Designing a nanobody against an HMA domain

How does a protein grip a surface made largely of β-strands? Such a surface mixes greasy side chains, which favor burial, with polar side chains and backbone groups, which need new hydrogen-bond partners once water is pushed aside. A binder has to satisfy both at once. Here the target is an HMA domain-containing protein from Rhodobacterales, and the binder is a 125-residue nanobody.

Target sequence: MKTLMIFSVPKMTCGHCISAIEKGIKAKGPSAVIATDLDLYLVTVQSTLEQAAVRQTIVDAGYDASVA

Starting nanobody: QVQLQESGGGLVQAGGSLRLSCAASGHTSSIIVRGWFRQAPGKEREFVGAIVWNNGLTSYADSVKDRFTISRDNAKNTVYLEMNNLKPEDTAVYYCAALDRPTSNVDAEDRYDYWGQGTQVTVSS

The two are predicted to dock like this:
């Protein structure tokens, strides 16, 4: 695990949203560690994957994702 | 609107241990990441490690991995840097820092808006 990335995912409001995001990221990087925060709408990803790839995976799961 | 204060620095012999503390005050509910950086004489400030406050996930620079541990005490709003097996090259001013927004990389110092004044750690051989 090389870096921590933190995305804002404002429309992530439920548990199946979390599962979809986690499955998508794990499919590309099986060693990724993912944590979600439904109070702040944040997804934390620790992985060797590039930030752009992780963001696109969240977008492909149906949820806008951004960093500041 | 966020204040950070480091403590616990000092002089220690090589192979020794030291624990730094960083207490936060002010509008801390928006803080997402707490980080530690250090600056040795004549060098640029470098990332040491970070913790994501709400989930406890940590990241460390390769040079300190397996020797340093970051932990937190939510009740005291305090992050700790536990430094073990210290080496002379760990000598530096250690800074705690915080950021309050999503970021692509927690090890980039330009992402941190809040900084402490620093605490000196000196490791003698």
């Amino acid at each position: 695990m090389k870096t921590l990335m933190i995305f804002s995912v404002p429309k992530m409001t439920c548990g199946h949203c979390i599962s979809a995001i986690e499955k998508g990221i794990k499919a590309k990087g099986p060693s990724a560690v993912i944590a979600t925060d439904l109070d702040l709408y944040l997804v934390t990803v620790q992985s060797t994957l590039e930030q752009a790839a992780v963001r696109q995976t969240i977008v492909d799961a149906g949820y806008d994702a951004s960093v500041a | 609107q966020v204040q950070l204060q480091e403590s616990g620095g000092g002089l220690v012999q090589a192979g020794g241990s030291l624990r730094l503390s960083c207490a936060a005050s002010g509008h801390t509910s928006s803080i997402i990441v707490r980080g530690w950086f250090r600056q040795a004489p004549g060098k640029e400030r470098e990332f040491v490690g970070a913790i994501v406050w709400n989930n406890g996930l940590t990241s460390y620079a390769d040079s300190v991995k397996d020797r340093f541990t970051i932990s937190r005490d939510n009740a005291k709003n305090t992050v700790y840097l536990e430094m073990n097996n210290l080496k002379p090259e760990d000598t530096a001013v250690y800074y705690c820092a915080a950021l309050d927004r999503p970021t692509s990389n927690v090890d980039a110092e330009d992402r941190y808006d809040y900084w402490g004044q620093g605490t000196q750690v000196t490791v003698s051989s």

Nothing here is measured: every structure and every effect on binding is a model's prediction. Residues are numbered sequentially along each chain, not by an antibody scheme. Each step makes one or more changes to the nanobody and is compared with the reference, the best design up to that point. The binding loops are CDR1, CDR2 and CDR3.

1. Is the Ser59Gly, Ser104Met variant better, worse or a tie? Prediction: worse. In CDR3, Met104 keeps the serine's contact with target Gln51 and also reaches target Val67. In CDR2, however, Ser59 rests against target Leu4, which Gly59 only grazes, and the binder's Leu57 slips off Leu4 too. Uncovering that greasy side chain may cost more than methionine adds, though the changes are not tested apart. The starting design remains the reference.

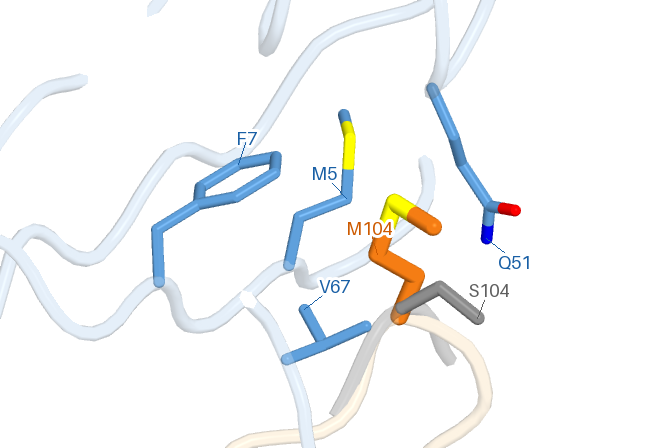
Ser104Met near target Met5, Phe7, Gln51 and Val67, with the old side chain gray, the new one orange and target residues blue, as in every close-up. Only one of the repeated predictions is pictured each time, with dashes for its possible hydrogen bonds; only those that persist from model to model count as bonds in the text.

2. Do Arg101Phe and Pro102Tyr make the nanobody bind better? Prediction: no, it binds far worse. In the reference CDR3, Arg101 leans on target Ala68, while Pro102 lies against target Phe7 and Ser8 and makes a backbone hydrogen bond with Ala68. The variant cannot be placed reliably on the target. Two aromatic rings may be too bulky here, and both changes are dropped.

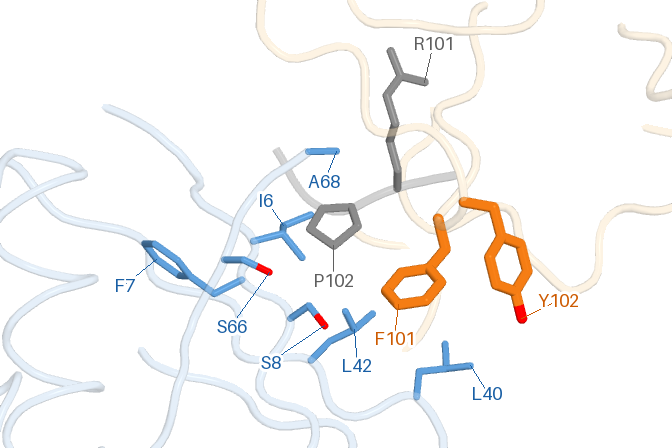
Arg101Phe and Pro102Tyr laid onto the reference pose, near target Phe7, Ser8 and Ala68.

3. Does the Leu57Asp variant gain or lose affinity? Prediction: it loses affinity. Leu57, in CDR2, covers the target's Leu4, Val33 and Thr44, a mostly nonpolar patch on the strands. With aspartate, the model finds no dependable binding position. A carboxylate is costly to strip of water, and this patch probably offers little in return. Leucine stays.

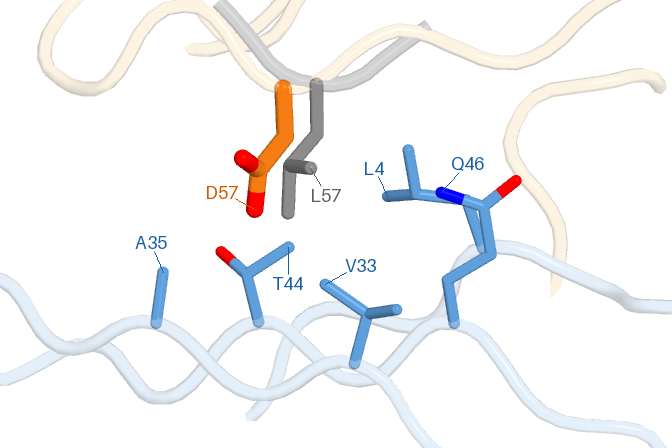
Leu57Asp beside target Leu4, Val33, Ala35, Thr44 and Gln46.

4. Where does Pro102Val belong: stronger binder, weaker binder or no change? Prediction: weaker binder. Valine is nonpolar and close to proline in size, yet the fit against target Phe7, Ser8 and Ala68 gives way to an uncertain pose. Since this change comes alone, it suggests that proline itself matters, perhaps because its ring holds the CDR3 backbone in a suitable shape. Proline is retained.

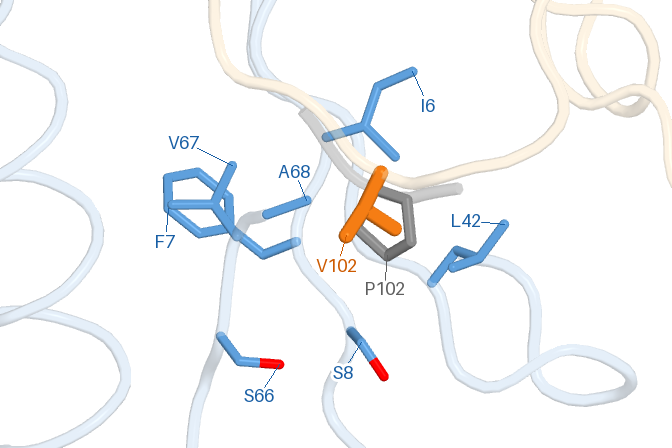
Pro102Val near target Ile6, Phe7, Ser8 and Ala68.

5. How should we rate Thr58Ala: better, worse or a tie? Prediction: a tie. This CDR2 residue hydrogen-bonds to target Gln46 through its backbone, and alanine makes the same bond. The threonine side chain therefore seems to contribute little. With no expected gain, the reference stands.

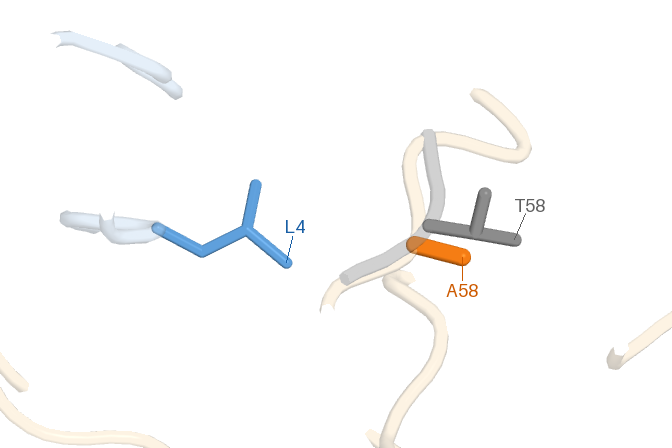
Thr58Ala, shown with target Leu4.

6. Does binding improve with Pro102Phe and Thr103Lys? Prediction: no, it gets far worse. In the reference, Thr103 pairs its backbone with that of target Ile6, right beside Pro102's hold on Phe7 and Ser8. The variant has no trustworthy pose. Losing proline again is a likely cause, and a long, charged lysine near Ile6 may add to it. Neither change is kept.

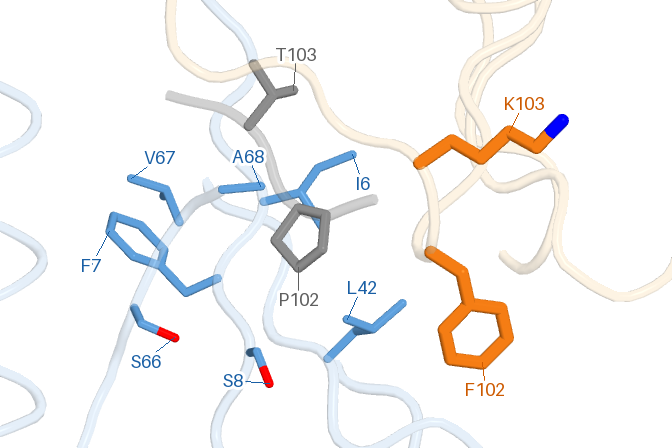
Pro102Phe and Thr103Lys laid onto the reference pose, near target Ile6, Phe7, Ser8 and Val67.

7. Is affinity gained or lost with Pro102Leu and Ser104Asn? Prediction: lost, by a large margin. The model cannot settle on a complex, so we cannot tell whether Asn104 inherits serine's contact with target Gln51. Valine, leucine, phenylalanine and tyrosine at binder position 102 now all appear in losing variants, which points toward the missing proline. The reference is unchanged.

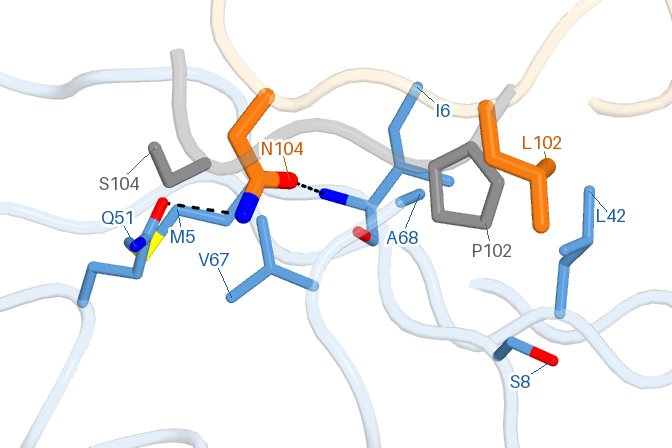
Pro102Leu and Ser104Asn near target Ile6, Ser8, Gln51, Val67 and Ala68.

8. Do Leu57Ile and Leu99Asn give a stronger binder, a weaker one or no change? Prediction: essentially no change. Ile57 stays on target Val33 and Thr44 and trades Leu4 for Gln46, so the patch keeps a nonpolar cover. Binder position 99, in CDR3, makes no lasting contact with the target as either residue, although it could influence the loop's shape. The pair is set aside.

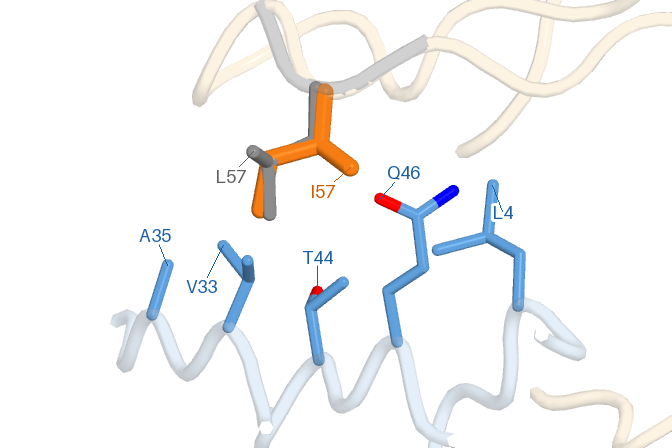
Leu57Ile among target Leu4, Val33, Ala35, Thr44 and Gln46.

9. Better, worse or a tie for Val33Tyr with Val106Gly? Prediction: far worse. The binder's own Val33, in CDR1, only brushes target Ile6, while Val106, in CDR3, sits against target Leu4. No reliable pose emerges for the variant. Tyrosine may crowd the interface, and glycine removes a nonpolar side chain while loosening the loop. Either could be responsible, and both valines stay.

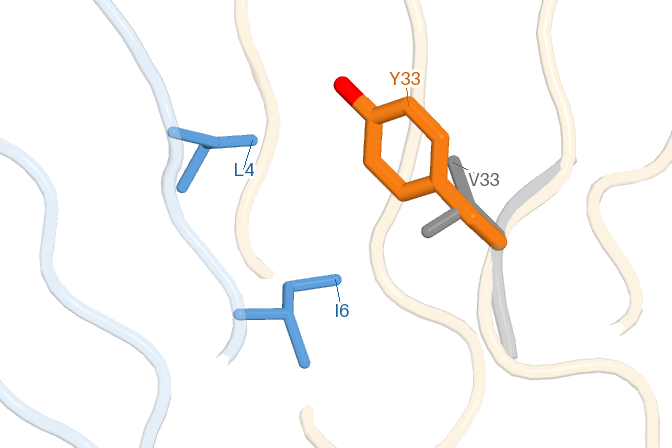
Binder Val33Tyr laid onto the reference pose, near target Leu4 and Ile6.

10. Do Ser59His and Val106Ser help the nanobody bind? Prediction: no, it binds far worse. Both original residues touch target Leu4, and the variant's placement is too uncertain to show what replaces those contacts. As in step 9, a large loss accompanies removal of Val106, suggesting that Leu4 needs a nonpolar partner there. Histidine's share is unknown, and the reference holds.

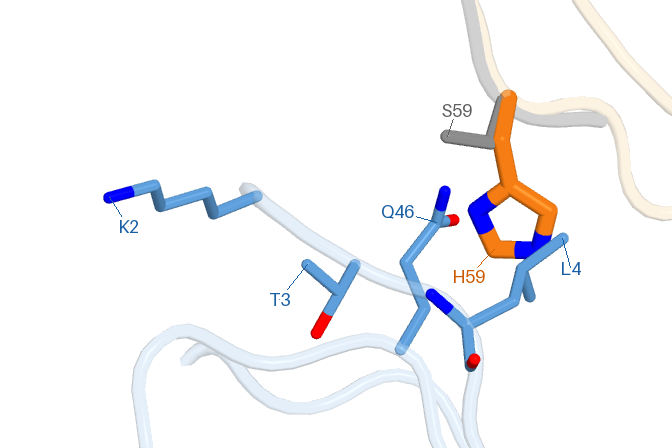
Ser59His laid onto the reference pose, near target Lys2, Thr3, Leu4 and Gln46.

11. Does the Leu57Ile, Ser104Asn variant gain or lose affinity? Prediction: neither; affinity is about the same. Ile57 here matches leucine's contacts with target Leu4, Val33 and Thr44. Asn104 keeps target Gln51 and extends to Val67, without evident benefit. Asparagine thus looks tolerable, which strengthens the case against Pro102Leu in step 7. Neither change is adopted.

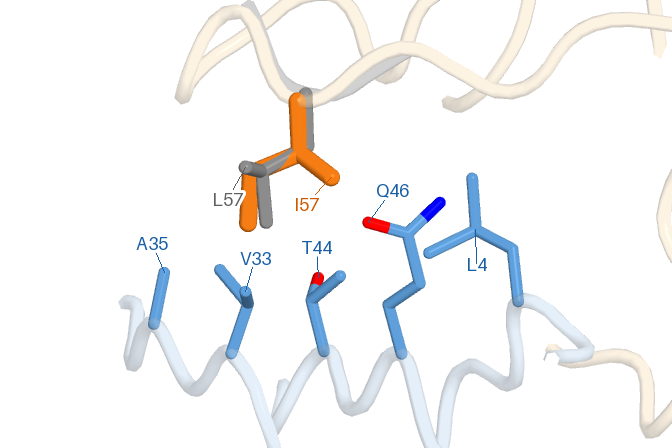
Leu57Ile near target Leu4, Val33 and Thr44.

12. Stronger, weaker or no change for Leu57Val with Ser59Tyr? Prediction: no real change. The shorter Val57 keeps target Thr44 but lets go of Leu4 and Val33. Tyr59 lies across target Thr3 and Leu4 and hydrogen-bonds to the backbone of Lys2. Elsewhere, the binder's Asn54 settles against target Asp37, and Ser104 against Met5. Gains and losses may simply cancel, and the starting design is still the reference.

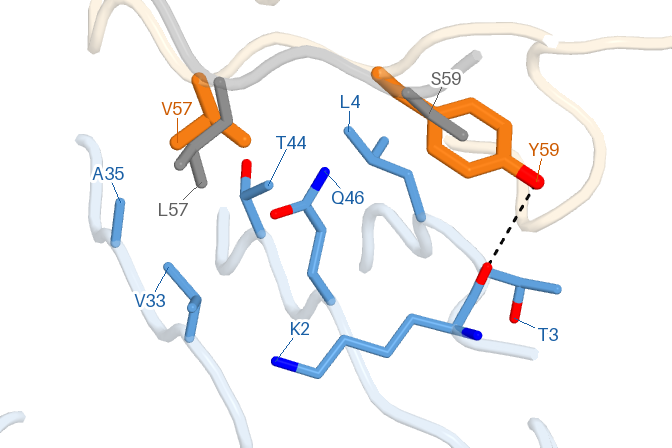
Leu57Val and Ser59Tyr near target Lys2, Thr3, Leu4, Val33 and Thr44.

13. Is Val33Thr with Asn55Lys better, worse or a tie? Prediction: worse. In the reference, Asn55 of CDR2 touches target Ala35 and hydrogen-bonds to Thr44. Lysine is longer and charged, and is unlikely to reproduce that short-range fit. Threonine, meanwhile, puts a hydroxyl at binder position 33, near target Ile6. The variant's pose is doubtful, so neither explanation can be checked, and both changes are discarded.

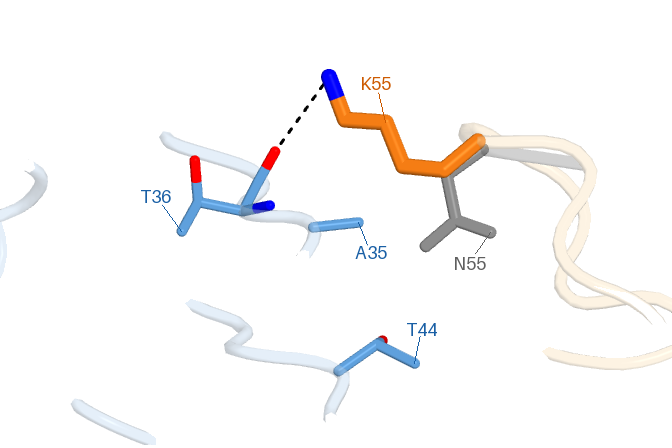
Asn55Lys near target Ala35, Thr36 and Thr44.

14. Do Ile32Leu and Val33Ala make the nanobody bind better? Prediction: yes, binding goes up greatly. The CDR1 contacts themselves hardly explain it: Leu32 covers target Ile6 and Leu42 just as isoleucine does, and Ala33 still only skims Ile6. The additions lie elsewhere, with binder Val52 meeting target Thr44, Thr103 pressing on Ile6, and Asn105 reaching Thr3. Removing two β-branched side chains may let the neighboring loops seat more closely, though neither change can claim the credit alone. This variant becomes the reference.

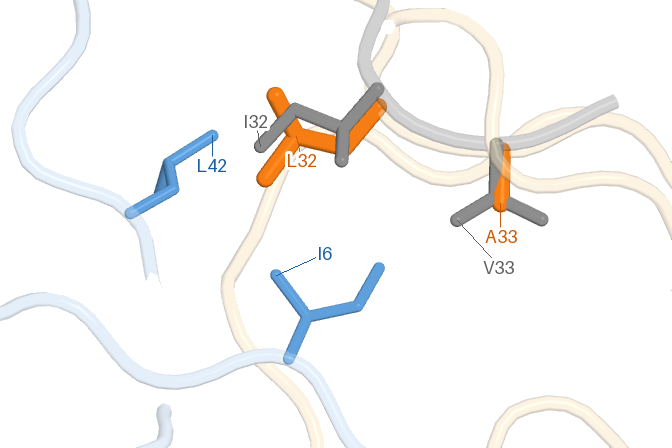
Ile32Leu and Val33Ala in the binder, beside target Ile6 and Leu42.

15. Is affinity gained or lost with Ser59Gln and Thr103Gly? Prediction: it is lost. Gln59 adds contact with target Thr3 and a hydrogen bond to the backbone of Leu4. Gly103 keeps the backbone pairing with target Ile6 and gains a bond to Gln51, but no longer packs against Ile6. Binder Ser104 bonds to Ile6's backbone while leaving Gln51, and Arg101 leaves target Ala68. Extra hydrogen bonds apparently fail to repay lost packing and a floppier loop. The step 14 design remains the reference.

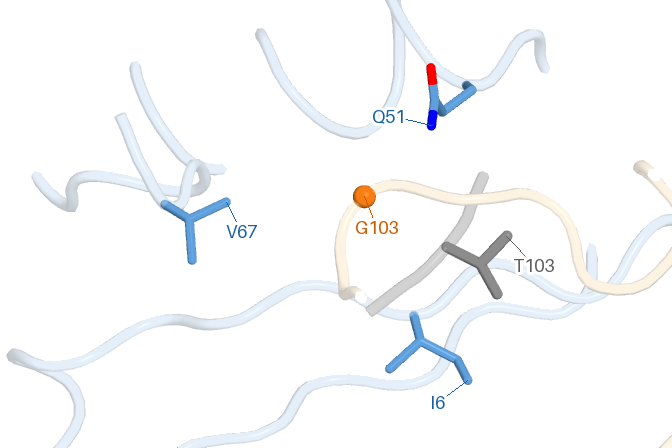
Thr103Gly near target Ile6, Gln51 and Val67.

16. Do Ser104Trp and Arg111Glu yield a stronger binder, a weaker one or no change? Prediction: a stronger binder. Where serine packs only against target Gln51, Trp104 spreads over Met5, Phe7, Gln51, Arg55, Ala65 and Val67, between strand, helix and C-terminal tail. A broad indole ring suits this largely nonpolar hollow. Arg111, in CDR3, scarcely reaches target Ala68, and Glu111 has no persistent contact. Binder Leu57, Arg101 and Pro102 give up target Leu4, Ala68 and Ser8, respectively. Tryptophan is the likelier contributor, though the charge reversal is not tested separately. Both changes enter the reference.

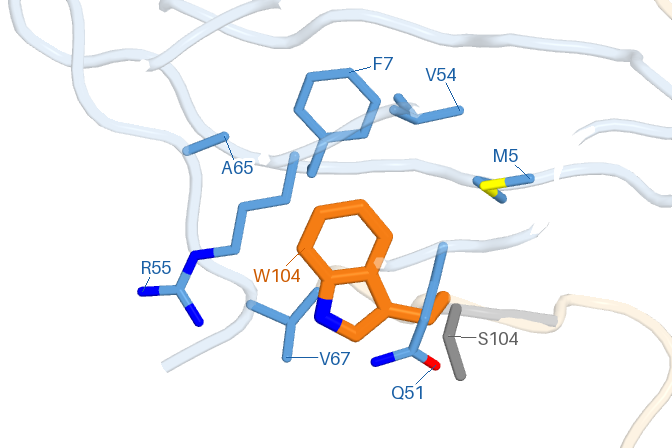
Ser104Trp among target Met5, Phe7, Gln51, Val54, Arg55, Ala65 and Val67.

17. Is Leu57Ile on this reference better, worse or a tie? Prediction: better. Isoleucine keeps leucine's hold on target Val33 and Thr44 and adds Gln46. Binder Asn105 regains target Thr3, while Val52 loses Thr44. These small shifts only partly explain the result. The same change ties in steps 8 and 11, so its value may depend on the surrounding design, or its partner changes there may mask it. Ile57 is carried forward.

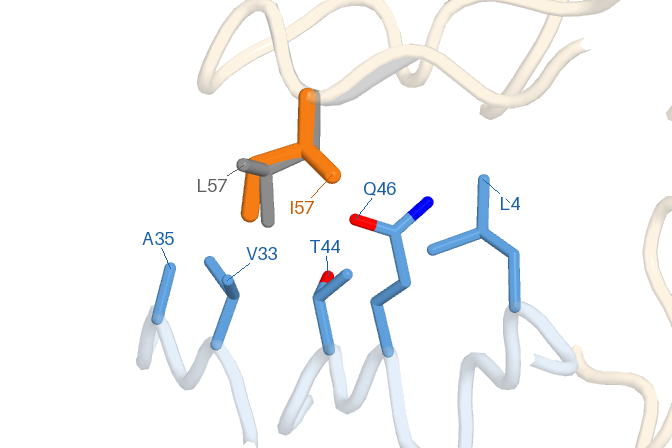
Leu57Ile against target Val33, Thr44 and Gln46, with Leu4 and Ala35 also drawn.

The best design overall comes from step 17 and carries Ile32Leu, Val33Ala, Leu57Ile, Ser104Trp and Arg111Glu. It is predicted to bind far better than the start, and its interface is modelled with confidence.

Final nanobody: QVQLQESGGGLVQAGGSLRLSCAASGHTSSILARGWFRQAPGKEREFVGAIVWNNGITSYADSVKDRFTISRDNAKNTVYLEMNNLKPEDTAVYYCAALDRPTWNVDAEDEYDYWGQGTQVTVSS

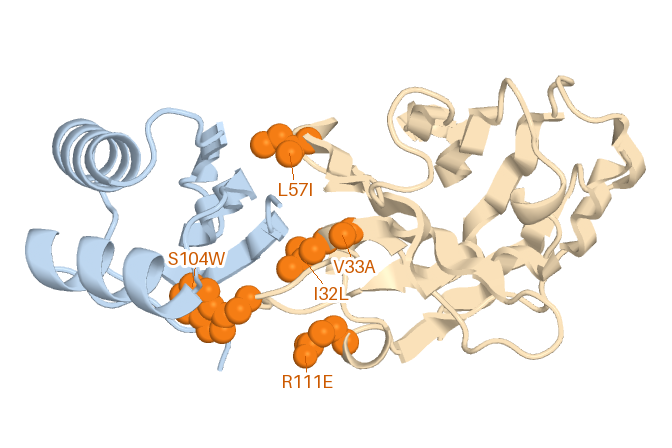
The whole final complex, with the target pale blue, the binder pale orange and the side chains that differ from the start as orange spheres.

So what does this target want? The predictions favor nonpolar cover for its strands: binder Leu32 on target Ile6 and Leu42, with a small alanine next door at 33; Val52 on Leu4 and Ile6; and Ile57 on target Val33, Thr44 and Gln46. Binder Asn54 and Asn55 supply short polar side chains that hydrogen-bond to target Asp37 and Thr44. Position 58 works through its backbone, and 59 appears to need some side chain against target Leu4.

In CDR3, they favor proline at 102, against target Phe7 and Val67, and backbone pairing of Thr103 with target Ile6 and of Val106 with Leu4. Val106 also covers target Leu4, Met5 and Ile6, while a large aromatic, Trp104, fills the hollow bounded by Met5, Phe7 and the helix.

They argue most directly against replacing Pro102 or putting aspartate at 57. Less certainly, because these changes come in pairs, they discourage glycine at 59, 103 or 106, serine at 106, lysine at 55 or 103, and a bulky or polar residue at binder position 33.